# Side-chain substitutions in a minibinder against a DUF2141 protein

The site on this DUF2141 domain-containing protein from Lewinellaceae consists mostly of loops, in which aromatic and aliphatic side chains lie among charges and backbone amides. The chemical problem is to cover the nonpolar surface without leaving the neighboring polar groups short of partners. All structures and binding effects here are computed rather than measured, and they may be mistaken.

Target sequence: MFNLKIQGLTLLLSGLFSTFLPGQAQAGLVIEVSNIRSAEGNILVAVFDSRETFLGDKTVKGLIVPVKQKGKMSITVPDLPYGTYAISIFHDVNSNNRLDTNFLGIPKERYGFSNNARGTFGPPSFEKASFKFSSPDKVVDIKLN

Starting binder, a 77-residue design with two helices at the interface: SKKEEYEQALKNVKKYRRITLKANKKLFKAMVKEIRARGGGAEEEVEALRKEYKEGKRLFEAMIRAEEKQLRELIAQ

Predicted starting complex, target first:
Amino acid sequence: MFNLKIQGLTLLLSGLFSTFLPGQAQAGLVIEVSNIRSAEGNILVAVFDSRETFLGDKTVKGLIVPVKQKGKMSITVPDLPYGTYAISIFHDVNSNNRLDTNFLGIPKERYGFSNNARGTFGPPSFEKASFKFSSPDKVVDIKLN
Amino acid sequence: SKKEEYEQALKNVKKYRRITLKANKKLFKAMVKEIRARGGGAEEEVEALRKEYKEGKRLFEAMIRAEEKQLRELIAQ
Repeated sequence: MFNLKIQGLTLLLSGLFSTFLPGQAQAGLVIEVSNIRSAEGNILVAVFDSRETFLGDKTVKGLIVPVKQKGKMSITVPDLPYGTYAISIFHDVNSNNRLDTNFLGIPKERYGFSNNARGTFGPPSFEKASFKFSSPDKVVDIKLN
Repeated sequence: SKKEEYEQALKNVKKYRRITLKANKKLFKAMVKEIRARGGGAEEEVEALRKEYKEGKRLFEAMIRAEEKQLRELIAQ
């Protein structure tokens, strides 16, 4: 029990930090996440670089970041080359313990997308969510809803 | 147990998929009807909407499929 949880957390954090190479630590894409309604669980970040892979299994980067507080949170995406990307974020409130649901029994999982993009019939297109990362201090604001 | 929690979450995701797909289909049909009632250039606008609907459905199903896969992996461990 103790070793399994520590191994899982260590693996996630080690994977994140082990991708920082010397000489590259000065720049990164920063995501400012807002409207965090619970101090529990994790923020799951997925970074995509094409329309064909958008929201699927093939990501350029995947991060799992523990939530520390309600409201707002900053996440740095390490070792991301400059380019065009779209980002999805998702708050997994119950890190495997319990899911809150609405009156229809639907989980209250929270999503947000870069450019705060929305679609009429579901998630936004890659094109609506895409942005250019071309400077070392790029900040992307994403509101969960 | 955690496995039971994951199994319930998977059932809830499947229900969410069904409800959302049904609601979006009804919305699409209602919007097509409204556009056609306006006349003049309606079919170009309907075609643009149909493309948006198909893409939204594809993206929604991809996102749901990824979430279901994650839950199945958690159930299996």

Every substitution is in the binder. Each variant is built on the baseline, the best design up to that point, and is compared with it.

## K69→E

The K69→E variant is predicted to be a much weaker binder than the baseline. K69, on helix 2, forms a salt bridge with target D57. Glutamate would put two negative charges side by side, a plausible reason why the variant finds no reliable binding position.

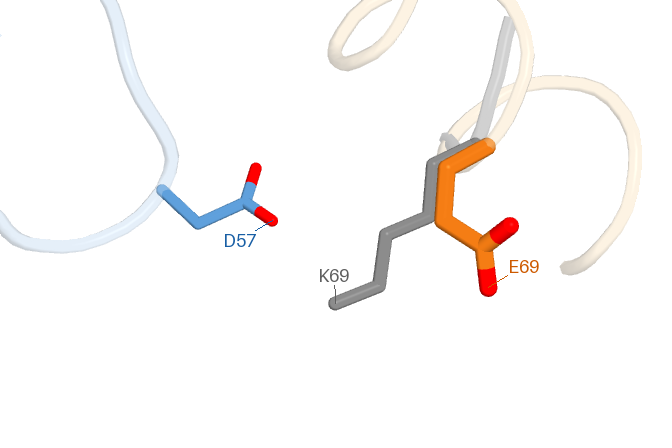
K69→E laid onto the earlier design's pose near target D57, with the old side chain gray, the new one orange and target residues blue. Here and below, any dashes link polar atoms that lie close in one sampled model; some don't hold up in repeat predictions, and the text doesn't count them.

## Y53→F

The computed effect of Y53→F on binding is a large reduction. Y53, on helix 2, rests against target F121, whereas the variant has no dependable placement on the target. Phenylalanine keeps the ring and lacks only the hydroxyl, so that group may matter, although the contacts do not show how.

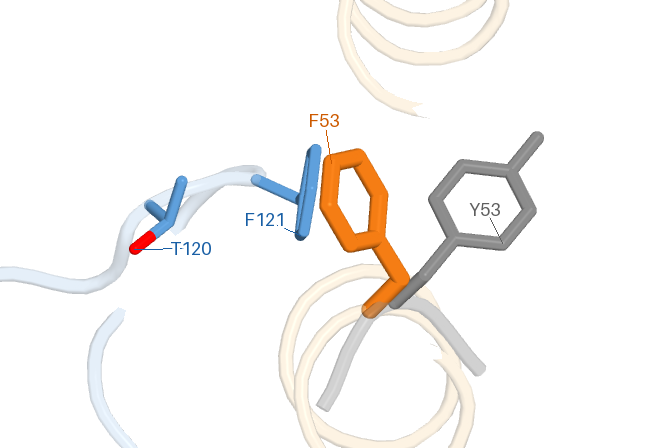
Y53→F laid onto the earlier design's pose, with target T120 and F121.

## Y53→W + K69→E

This double variant is expected to bind far less tightly than the baseline. Its pose is too uncertain to say what replaces the contact with target F121 or the salt bridge to target D57. Since K69→E is already damaging alone, the result says little about tryptophan at position 53.

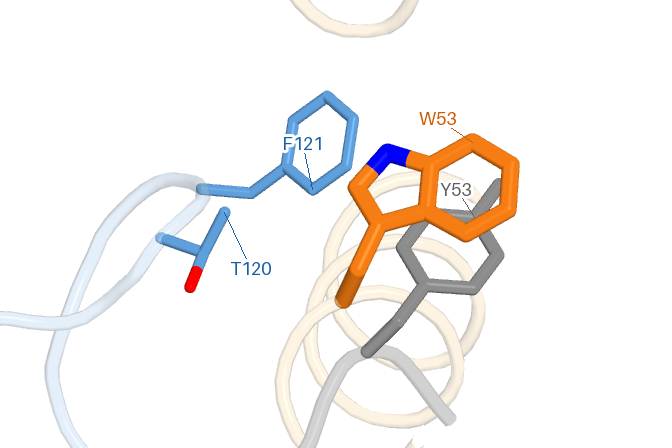
Y53→W beside target T120 and F121.

## R58→Q

Calculations indicate that R58→Q strongly disfavors complex formation. R58, on helix 2, lies close to target R51, and a neutral glutamine would be expected to relieve that repulsion. Yet no convincing pose emerges, and the contacts offer no explanation. The starting design remains the baseline.

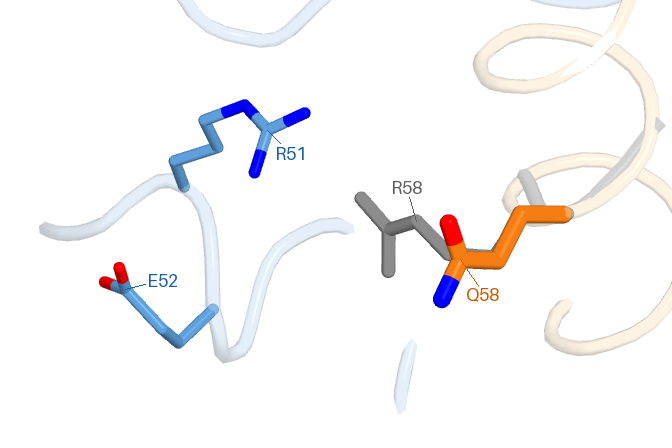
R58→Q laid onto the earlier design's pose, with target R51 and E52.

## Y16→F + E67→L

If the binder takes on Y16→F + E67→L, its engagement with the target is predicted to be enhanced. Y16, on helix 1, only grazes target I106, while F16 settles against target F90, L99 and Y111. On helix 2, E67 gives up a hydrogen bond to target Y111, and L67 meets target L44 and F90.

The pose shifts as well, adding packing of binder Q8 on target N94 and binder K69 on target D57. Removing a hydroxyl and a charge probably lets the helices sit more comfortably on the nonpolar patch around target F90, though neither substitution can be credited separately. Both are carried into the new baseline.

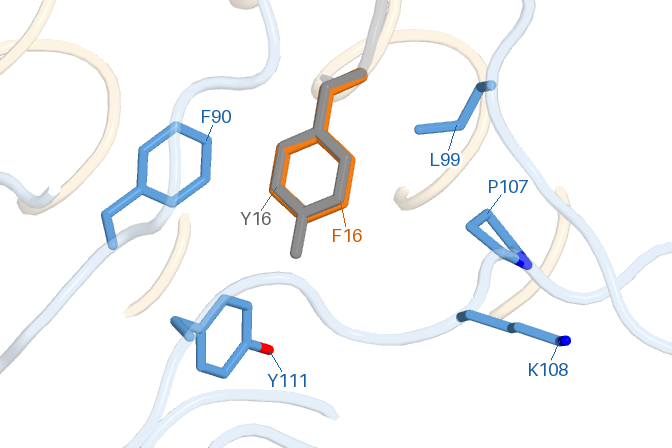
Y16→F, with the old binder laid onto the new pose, among target F90, L99, P107, K108 and Y111.

## Q8→N

Set against the new baseline, Q8→N is modelled as an equivalent binder. Q8, early in helix 1, touches target N94 and hydrogen-bonds to target N97. The shorter asparagine hardly reaches N94 and loses the bond, which suggests these contacts contribute little. The baseline keeps Q8.

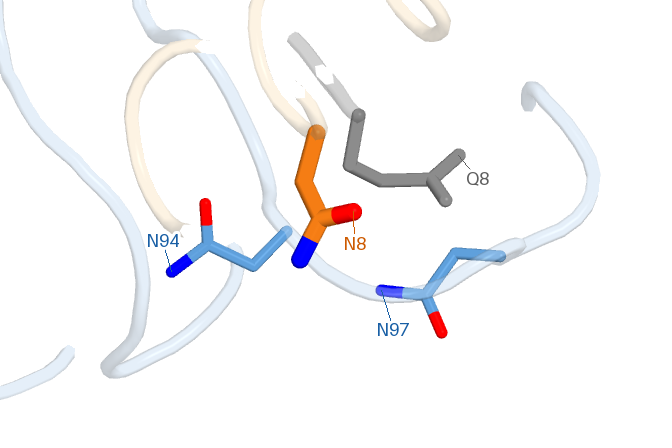
Q8→N beside target N94 and N97.

## F28→N

The predicted effect of F28→N is a large loss of binding. F28, on helix 1, lies against target F121. Asparagine still touches that ring, but a small polar amide is probably a poor replacement for an aromatic partner. Elsewhere, binder Q70 gains target I64, while binder Q8 leaves target N94 and binder A66 leaves target G56 and D57.

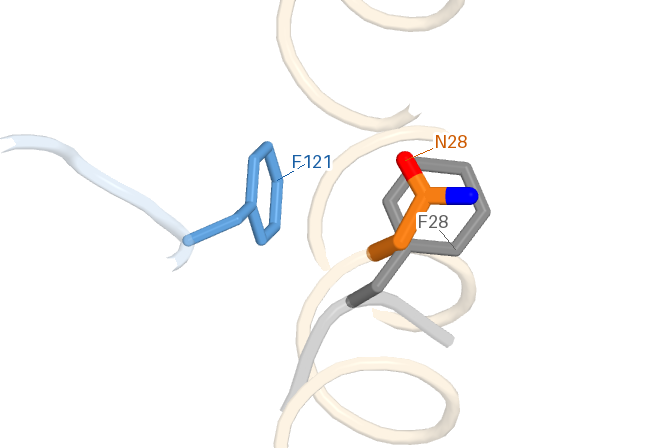
F28→N beside target F121.

## E52→F

The E52→F variant is expected to bind less tightly than the baseline. Binder E52, on helix 2, hydrogen-bonds to target T120 and lies against target F121. Phenylalanine cannot make that bond and only brushes F121, so it appears to give up a polar anchor for little in return. Binder A66 also loses contact with target D57.

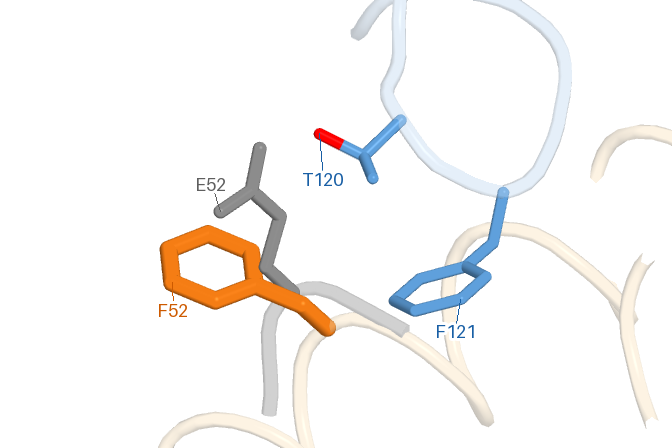
Binder E52→F beside target T120 and F121.

## A62→K

Calculations indicate that A62→K favors complex formation. A62, on helix 2, scarcely reaches target L55. Lysine extends along target L55 and G56 and hydrogen-bonds to the backbone of target E52 and F54.

Its hydrocarbon stem and terminal amine seem well matched to a stretch that offers both nonpolar surface and backbone carbonyls. The gain comes despite the loss of a backbone hydrogen bond between binder M63 and target L55, and of binder L67's contact with target L44. K62 joins the baseline.

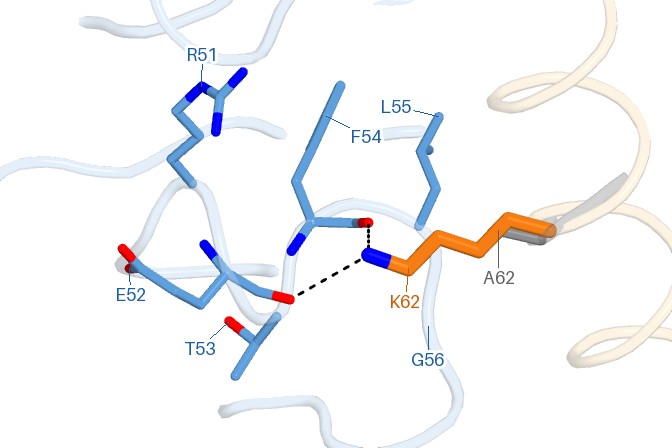
A62→K beside target R51, E52, T53, F54, L55 and G56.

## F16→W + F60→I

With F16→W + F60→I, engagement is predicted to be severely impaired. W16 has the same target neighbors as F16, namely F90, L99, P107, R110 and Y111, so the larger ring finds no new partner. On helix 2, I60 keeps target P123 but loses the contact that F60 makes with target Y111.

Binder I19 also leaves target P107, and binder N12 loses its hydrogen bond to the backbone of target S95. Crowding at 16, lost aromatic packing at 60, or both could be responsible.

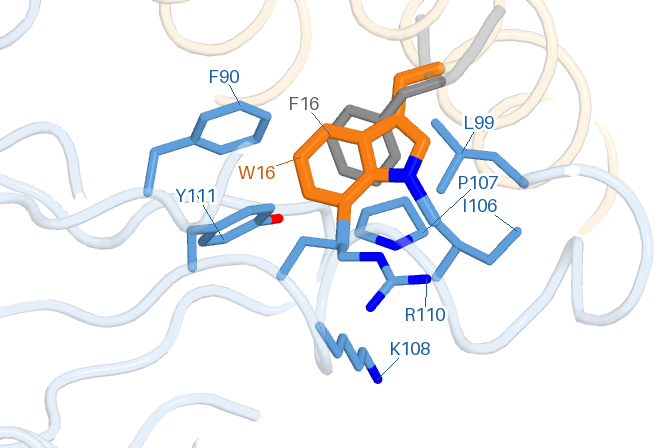
F16→W among target F90, L99, I106, P107, K108, R110 and Y111.

## E52→F + L59→Q

The E52→F + L59→Q variant is modelled as a far weaker binder than the baseline. F52 touches target F121 but again forfeits the bond to target T120. L59, on helix 2, spans target L55 and P123, whereas the more polar glutamine keeps only P123.

Binder L67 regains target L44, but binder N12, M31 and F60 lose their contacts with target S95, T120 and P123, respectively. The drop is greater than for E52→F alone, hinting that glutamine adds a cost, although that earlier variant has a different baseline.

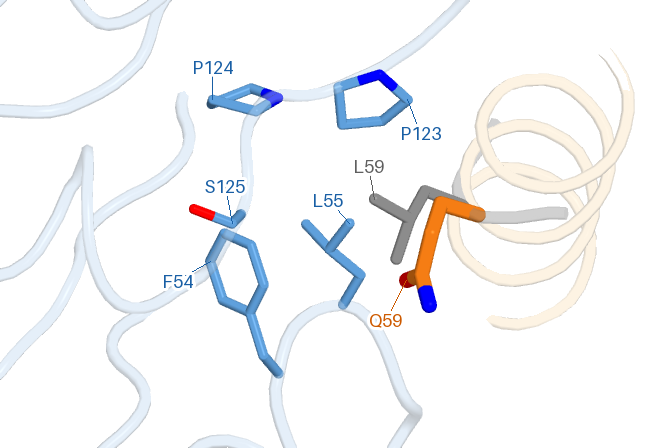
L59→Q beside target F54, L55, P123, P124 and S125.

## T20→V + M31→H

The computed effect of T20→V + M31→H on binding is a reduction. Both positions are on helix 1, and threonine and valine alike only skim target P107. M31 covers target T120 and F121, while histidine retains just F121, and binder N12 loses its bond to the target S95 backbone. A rigid, polar ring may fit less well than flexible methionine, but the two substitutions are not tested apart.

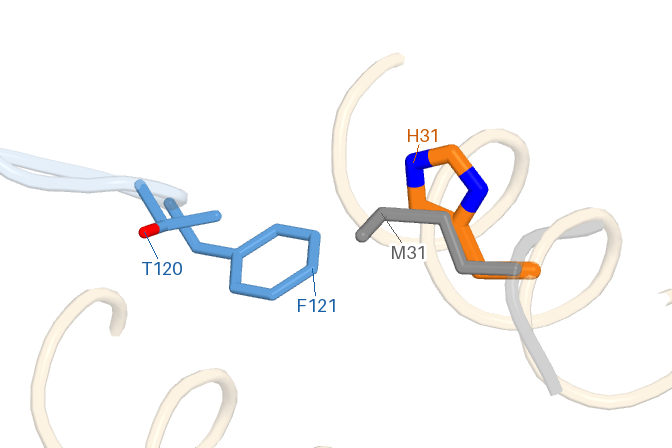
M31→H beside target T120 and F121.

## Q8→T

The Q8→T variant is expected to bind about as tightly as the baseline. In this baseline, Q8 lies along target N94, S95 and N96, and threonine keeps N94 and S95. Shortening the side chain again seems to cost little, and Q8 stays.

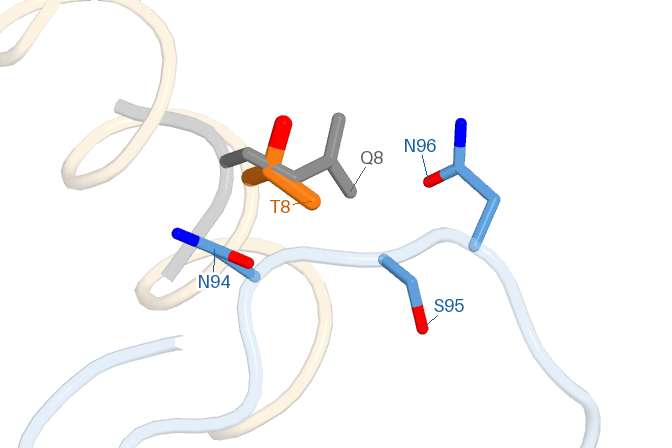
Q8→T beside target N94, S95 and N96.

## L71→F

Calculations indicate that L71→F promotes complex formation. L71, late in helix 2, makes only glancing contact with target D92. Phenylalanine lies against both D92 and target L44, on the target's strands. The larger ring probably covers surface that leucine cannot reach, including the L44 side chain that binder L67 no longer touches. Binder Q8 loses contact with target N94, and F71 is carried forward.

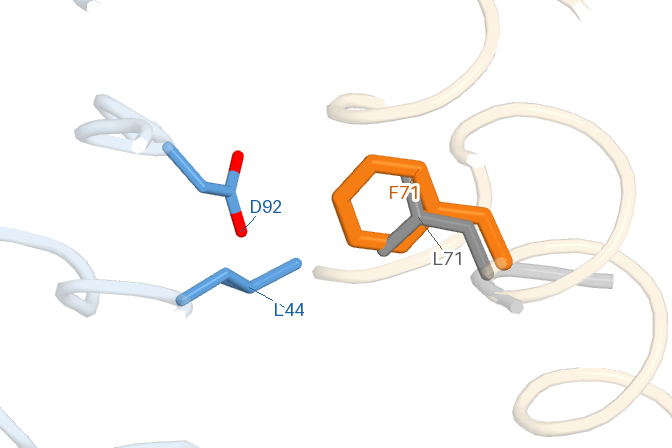
L71→F beside target L44 and D92.

## N12→S

If the binder takes on N12→S, its predicted engagement is preserved. N12, on helix 1, hydrogen-bonds to the backbone of target V93 and S95. Serine keeps the V93 bond and exchanges the other for one to target R110, while binder Q8 regains target N94. One small polar group apparently stands in for another, so the S95 bond does not look essential. The baseline keeps N12.

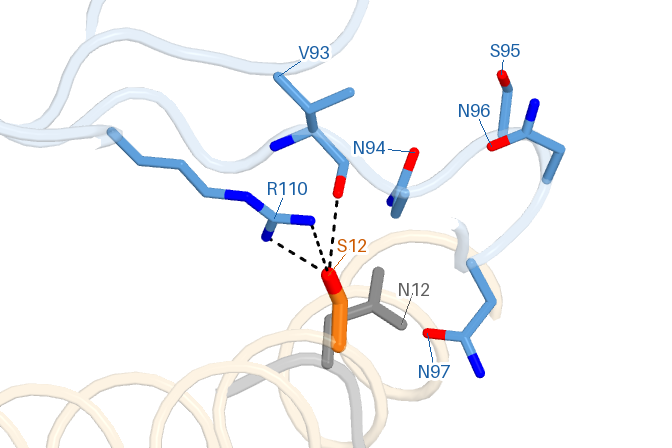
N12→S among target V93, N94, S95, N96, N97 and R110.

## Q8→R

The Q8→R variant is modelled as an equivalent binder to the baseline. Q8 now rests on target N96, whereas arginine makes only marginal contact with target N94. Together with the asparagine and threonine results, this suggests a peripheral position that is indifferent to length and to added positive charge. The substitution is not kept.

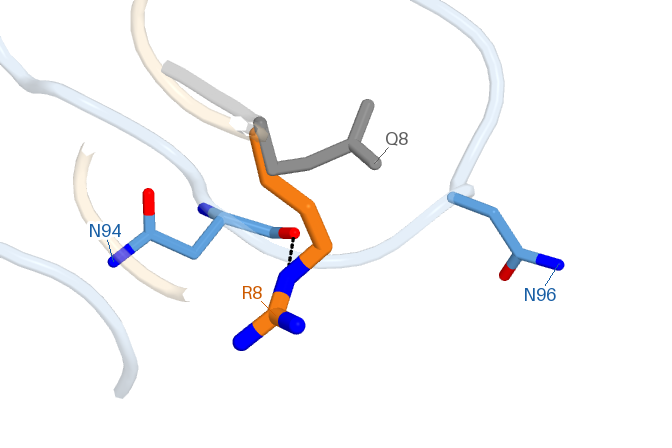
Q8→R beside target N94 and N96.

## A66→V

The predicted effect of A66→V on binding is a large reduction. Alanine and valine at this helix 2 position both contact target G56 and D57, and the visible losses are on helix 1. Binder N12 loses its bond to the target V93 backbone, and binder V13 and F16 both leave target F90. The branched side chain may act as a wedge against the loop, displacing the rest of the binder.

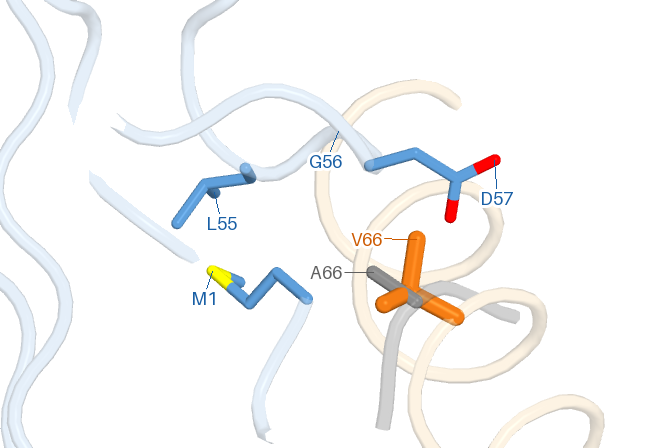
A66→V beside target M1, L55, G56 and D57.

## The resulting design

The best design carries Y16→F + A62→K + E67→L + L71→F. It is predicted to bind far better than the starting design, and its interface is modelled with confidence.

Final sequence: SKKEEYEQALKNVKKFRRITLKANKKLFKAMVKEIRARGGGAEEEVEALRKEYKEGKRLFEKMIRALEKQFRELIAQ

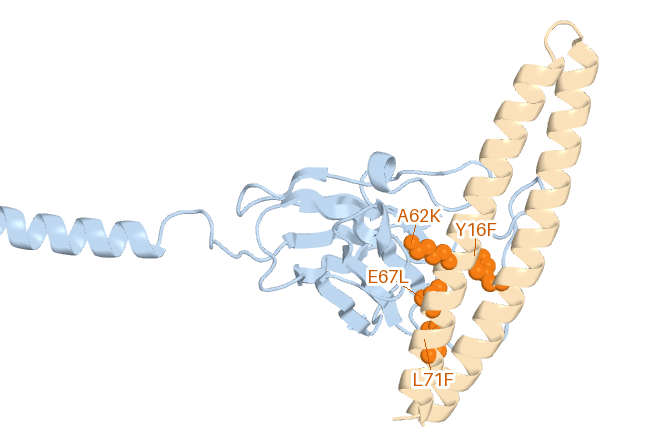
The whole final complex, with the target pale blue, the binder pale orange and the side chains that differ from the start as orange spheres.

## What this target wants from a binder

The predictions favor nonpolar coverage of two regions. One runs across target L44, F90, L99, P107 and Y111, and is met by binder F16, L67 and F71, with V13 and I19 alongside. The evidence for F16 and L67 is joint, while F71 helps on its own. The other centers on target F121 and P123. Binder L27, F28, M31, L49 and Y53 surround F121, and binder L59, F60 and M63 cover P123. Aromatic F28 and the hydroxyl-bearing Y53 appear especially worth keeping.

Around these regions, the models favor specific polar partners: binder E52 for target T120, binder K62 for the backbone of target E52 and F54, and binder K69 for target D57. Binder position 12 accepts asparagine or serine against the target V93 backbone, and position 8 tolerates every polar side chain tried. Binder position 66 seems to need a side chain as small as alanine.

The predictions argue against a negative charge at binder position 69, branching at 66, a polar amide at 28 and phenylalanine at 52 or 53. Replacing binder R58 also calls for caution, despite its apparent repulsion in the starting pose. The binder substitutions F16→W, F60→I, L59→Q, Y53→W, T20→V and M31→H appear only in unfavorable pairs, so their individual effects remain uncertain.